Client: The target is a NUDIX hydrolase from Thermosipho: MVIGANEYSILVPIIDKNYFLFEIRSKNIIQPGEVSFPGGKIEENETPVSCVIRETCEKIGTKPRIIKKMPLVVTPFNIVLHPFIGEIENKLNINKIEVETTFTAPIEIFKNPIYKNYLEVNVTPPRNFPFKLIPNGKNYNWRNGKYKVLFFKYKKHVIWGMTALIAHEAYKILKEGYL
The starting nanobody is: EVQLVESGGGVVQPGGSLRLSCAASGFTFSKEINYWYRQAAGIERELIASINRKGDTFYVDSVKGRFTISRDNSENTMYLQMNSLRAEDTGLYYCAKISDGRGTLGGFSLSGSRVWGQGTLVTVSS

Consultant: Every structure and change in binding here is predicted by a computational model, not measured.

Client: Numbering each chain sequentially, what about the binder mutations Thr57 to Trp and Asp100 to Leu?

Consultant: The calculation is indifferent, so the parent sequence stays. Position 57 in CDR2 only grazes target Ile97 with either side chain. In CDR3, leucine gives up the aspartate's contact with target Ile30.

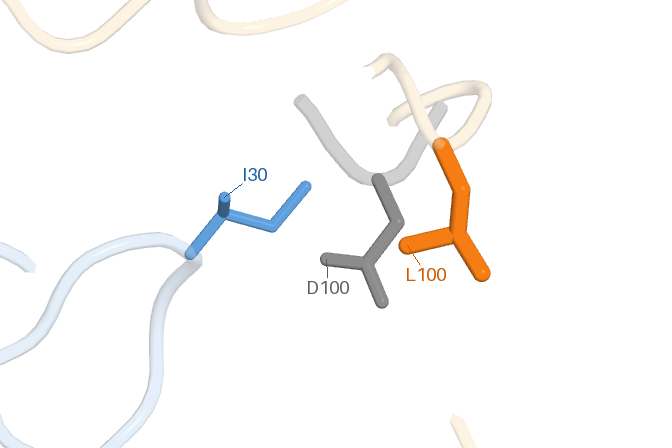
Asp100 to Leu beside target Ile30, with the old side chain gray, the new one orange and target residues blue. Each close-up shows one of several predicted models, with close polar atoms joined by dashes; some don't hold up in repeat predictions, and the text doesn't count them.

Client: And Ile33 to Tyr with Thr104 to Gln?

Consultant: That mutant is strongly disfavored. In the parent sequence, Ile33 in CDR1 rests on target Ile97, and Thr104 in CDR3 on target Gln31. The mutant has no reliable predicted placement, and neither mutation can be blamed individually.

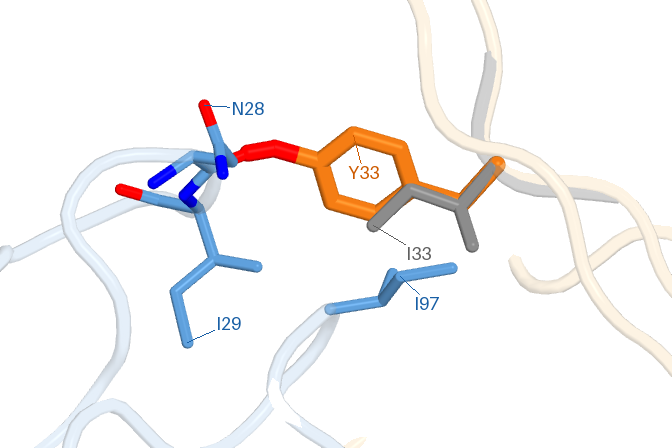
Ile33 to Tyr, with target Asn28, Ile29 and Ile97.

Client: What about Phe58 to Leu and Phe108 to Asn?

Consultant: The calculation disfavors them. Phe108 in CDR3 lies against target Ile10, Ser36, Phe37, Met162 and Thr163, while asparagine keeps only Ile10 and Met162, probably poor company for a polar amide. Position 58 in CDR2 moves from target Asn93 and Asn95 to Asn28 and Ile97. The whole binder shifts, losing hydrogen bonds to target Glu58 and Glu98.

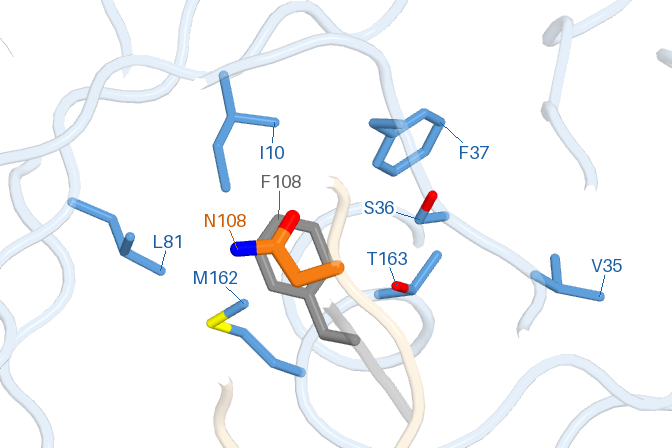
Phe108 to Asn, with target Ile10, Phe37 and Met162.

Client: Phe108 to Leu alone?

Consultant: This is favored and becomes the parent sequence. Leucine has fewer neighbors than the ring but retains target Met162 and a backbone hydrogen bond to target Glu34. Binder Ser109 gains a bond to that glutamate, and Leu110 reaches target Ile10. A smaller hydrophobic side chain may let the loop settle better.

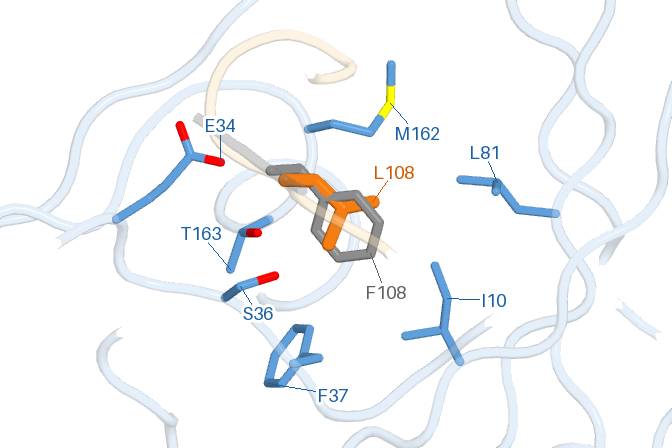
Phe108 to Leu, with target Ile10, Glu34 and Met162.

Client: How does Ser109 to Arg fare?

Consultant: It is disfavored by the calculation. The serine hydrogen-bonds to target Glu34 and, through its backbone, target Ser36. Arginine trades these for a salt bridge to target Glu98 and brings positive charge near target Arg25 and Lys59, which probably repel it.

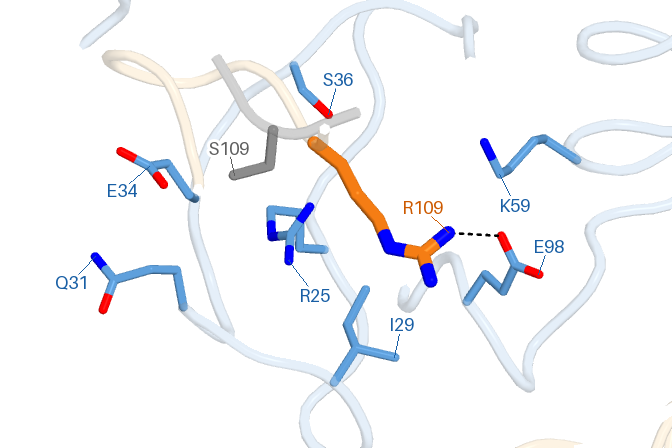
Ser109 to Arg, with target Arg25, Glu34, Lys59 and Glu98.

Client: Phe58 to Ser together with Gly107 to Thr?

Consultant: The calculation strongly disfavors the pair. Phe58 normally lies on target Asn93 and Asn95, and the backbone of Gly107 in CDR3 bonds to target Thr163. Removing the ring or crowding the loop could hurt, but there is no dependable mutant complex to inspect.

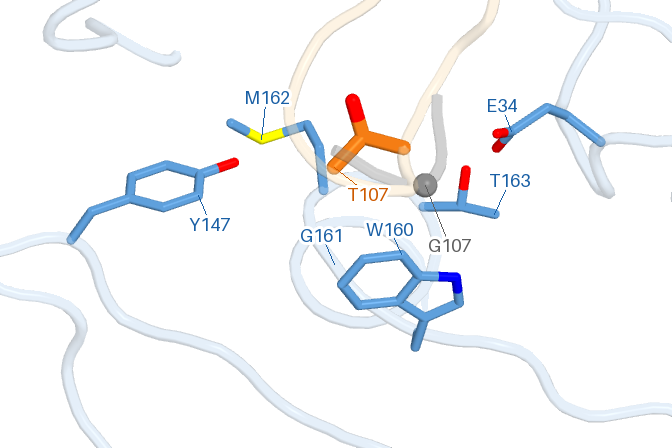
Gly107 to Thr, with target Glu34, Trp160 and Thr163.

Client: And Gly107 to Leu with Arg114 to His?

Consultant: Strongly disfavored too, again without a trustworthy structure. Arg114 in CDR3 forms salt bridges with Glu55 and Glu58 on a target helix. A shorter, mostly neutral histidine would probably not sustain them, though bulk at 107 could also be responsible.

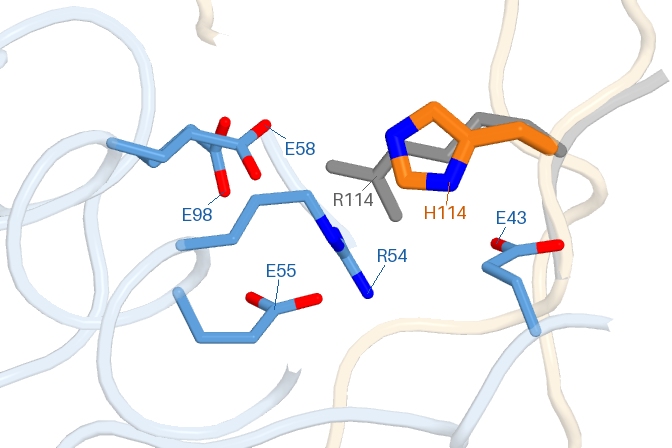
Arg114 to His, with target Glu43, Glu55 and Glu58.

Client: What does Gly107 to His do by itself?

Consultant: It is disfavored. Histidine adds packing and hydrogen bonds with target Glu34 and Trp160, but binder Leu108 and Ser109 lose their own bonds to that glutamate. The new contacts seem to come at the surrounding loop's expense.

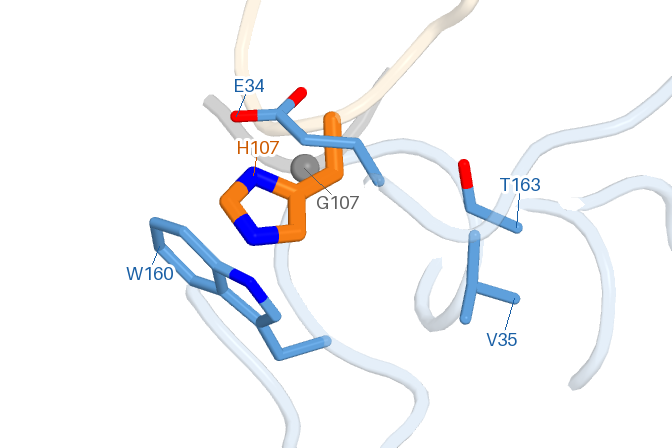
Gly107 to His, with target Glu34 and Trp160.

Client: Asn52 to Tyr plus Ser109 to Glu?

Consultant: The result is about even, and the parent sequence stands. Glutamate forms salt bridges with target Arg25 and Lys59 but gives up the serine's hydrogen bonds. In CDR2, position 52 moves from target Ile97 to Asn28, whose backbone loses its bond with binder Arg53. Gains and losses may cancel.

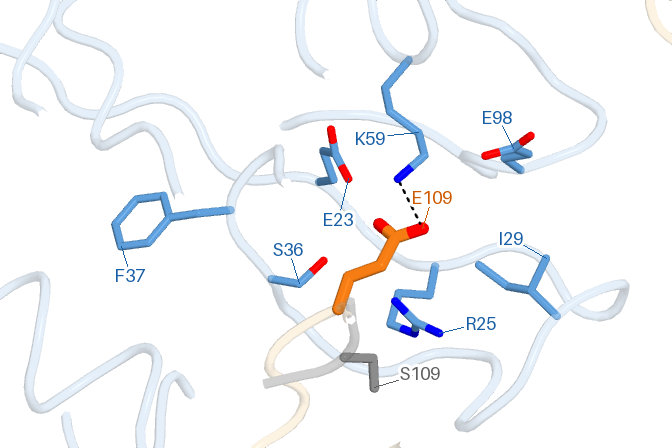
Ser109 to Glu, with target Arg25 and Lys59.

Client: Suppose Ser109 to Arg comes with Gly112 to Lys?

Consultant: The calculation disfavors that mutant. Arginine again pairs with target Glu98 while sitting near target Lys59, and the serine's bonds disappear. Lys112 only brushes target Lys41, offering no evident compensation.

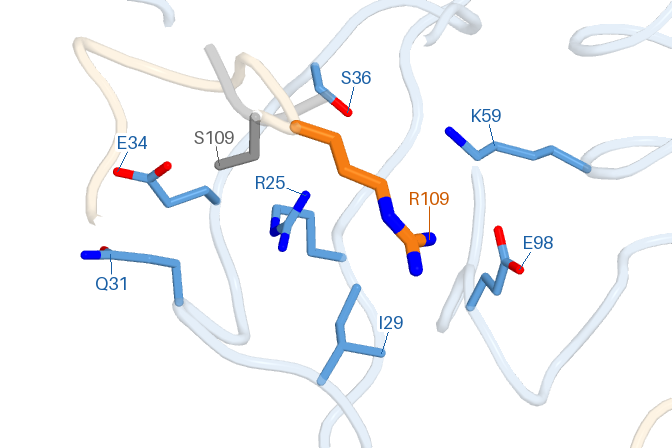
Ser109 to Arg, with target Arg25, Lys59 and Glu98.

Client: What about Leu105 to Pro and Ser113 to Pro?

Consultant: They are neutral together and are not carried forward. Leu105 in CDR3 covers target Phe77, Ile79 and Leu81; proline keeps Phe77 and picks up target Tyr147. Pro113 rests against target Lys41 where serine makes a hydrogen bond. The loop appears to tolerate these exchanges.

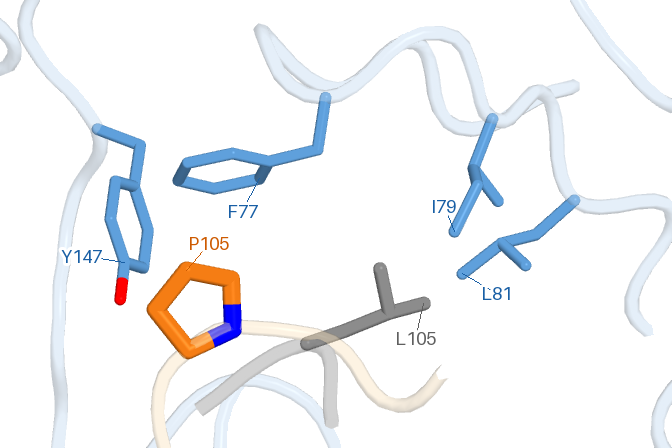
Leu105 to Pro, with target Phe77, Ile79, Leu81 and Tyr147.

Client: Leu110 to Tyr with Ser113 to Ile?

Consultant: This mutant is heavily disfavored. Leu110 fits against target Tyr8, Ile10 and Gly39, whereas tyrosine lies on target Ile79, perhaps because it is too large for the original site. Ile113 loses the hydrogen bond to target Lys41, and binder Leu108 and Ser109 lose theirs to target Glu34. Either mutation could contribute.

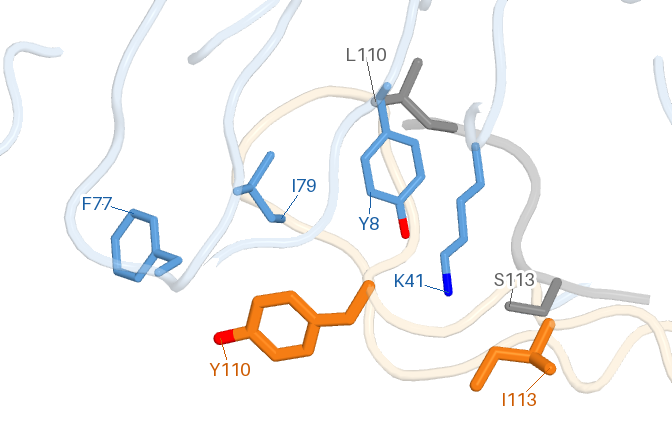
Leu110 to Tyr and Ser113 to Ile, with the old binder overlaid on the new pose near target Tyr8, Lys41 and Ile79.

Client: And Ser109 to Lys with Ser111 to Tyr?

Consultant: The pair is disfavored. Ser111 hydrogen-bonds to target Glu55 and Lys59, and its backbone pairs with those of target Gly39 and Lys41. Tyrosine exchanges all that for a backbone bond to target Tyr8 and contact with target Ile29. Lys109 reaches the backbone of target Glu98 but drops the serine's bonds. Small polar residues seem to suit this stretch.

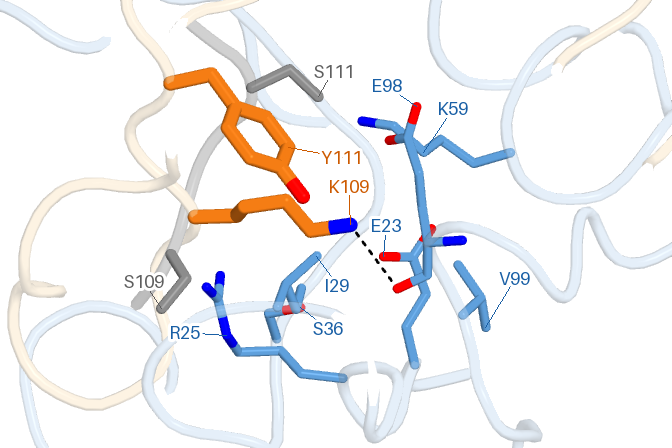
Ser111 to Tyr and Ser109 to Lys, with target Arg25, Ile29, Lys59 and Glu98.

Client: How about Asn52 to Ser and Gly106 to Pro?

Consultant: The calculation favors them, and both enter the parent sequence. Proline keeps the glycine's backbone bond to target Met162 while nestling against target Phe77, Leu119, Tyr147 and Trp160. Ser52 preserves the contact with target Ile97. Filling a hydrophobic pocket and stiffening the loop plausibly explain the gain, though the proline is never assessed alone.

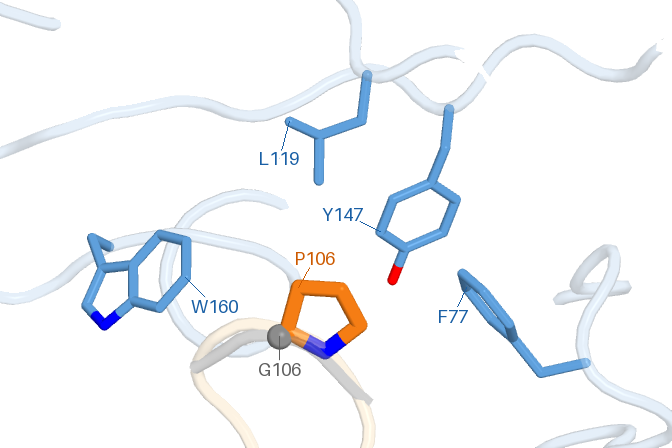
Gly106 to Pro, with target Phe77, Leu119, Tyr147 and Trp160.

Client: On that background, Gly107 to Asn?

Consultant: It comes out disfavored. Asparagine touches target Glu34 and Trp160, but loses the glycine's backbone bond to Glu34 and some of its bonding to target Thr163. Close backbone approach may matter more here than added packing.

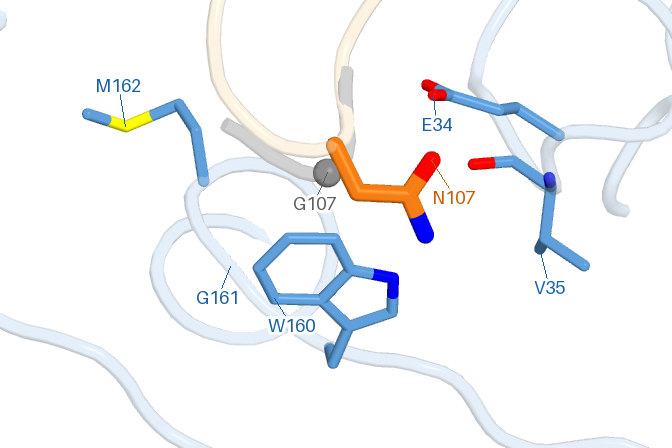
Gly107 to Asn, with target Glu34 and Trp160.

Client: Arg102 to Asp with Gly103 to Ile?

Consultant: Favored by the calculation, this mutant becomes the parent sequence. In CDR3, Arg102 hardly reaches target Ile30 and Gly103 has no lasting contact. Aspartate now sits against that isoleucine and forms a salt bridge with target Arg25, while Ile103 covers target Tyr8 and Ile79. Binder Asp100 also pairs with target Lys41, although Arg114 loses its bridge to target Glu58. Both charge matching and hydrophobic burial may help.

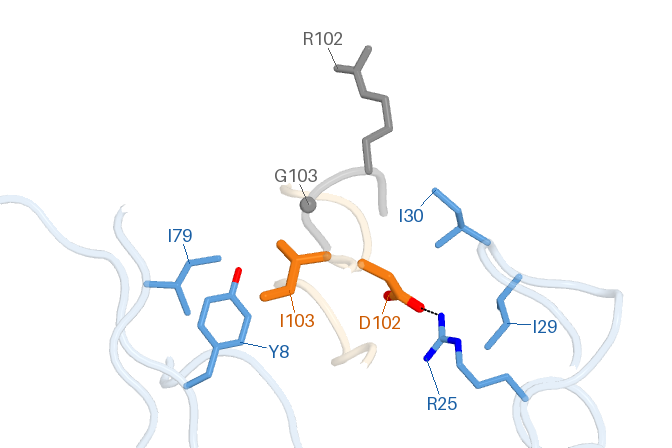
Arg102 to Asp and Gly103 to Ile, with the old binder overlaid on the new pose near target Tyr8, Arg25, Ile30 and Ile79.

Client: And Thr57 to Lys with Gly107 to Ala?

Consultant: The calculation disfavors it. Position 57 still only skims target Ile97. Alanine keeps the backbone bond to target Thr163 and adds contact with target Glu34 and Trp160, so the contacts do not explain the decline. It does agree with the other replacements of Gly107.

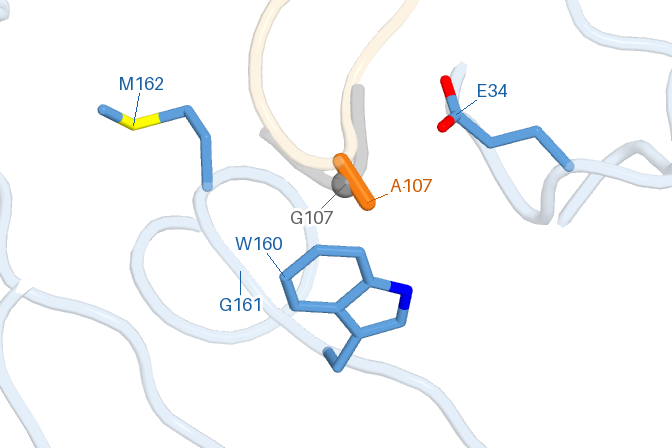
Gly107 to Ala, with target Glu34 and Trp160.

Client: Which design ranks highest overall?

Consultant: The one carrying Asn52 to Ser, Arg102 to Asp, Gly103 to Ile, Gly106 to Pro and Phe108 to Leu. It is strongly favored over the start, with a confidently predicted interface. Its sequence is: EVQLVESGGGVVQPGGSLRLSCAASGFTFSKEINYWYRQAAGIERELIASISRKGDTFYVDSVKGRFTISRDNSENTMYLQMNSLRAEDTGLYYCAKISDGDITLPGLSLSGSRVWGQGTLVTVSS

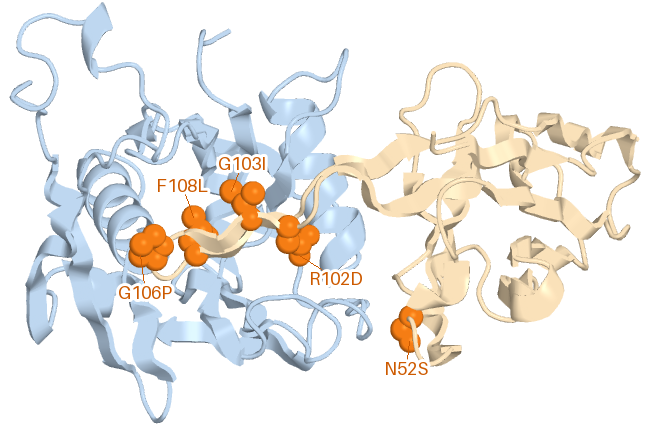
The final complex, with the target pale blue, the binder pale orange and side chains that differ from the start as orange spheres.

Client: So what does this target want from a binder?

Consultant: The predictions favor an interface carried mainly by CDR3, with compact hydrophobic side chains: Ile103 on target Tyr8 and Ile79, Leu105 and Pro106 around target Phe77, Leu108 on target Met162, and Leu110 on target Tyr8 and Ile10. They prefer glycine at 107, and serines at 109 and 111 for hydrogen bonds to target Glu34, Glu55 and Lys59. Aspartates at 100 and 102 complement target Lys41 and Arg25. Outside that loop, Ile33, Ser52 and Phe58 gather around target Ile97, while framework Tyr37 and Leu47 meet target Glu58.

They disfavor positive charge at 109 and replacing Gly107, even when that adds contacts. With less certainty, because the mutations come in pairs, they also argue against tyrosine at 33, 110 or 111 and a polar side chain at 108.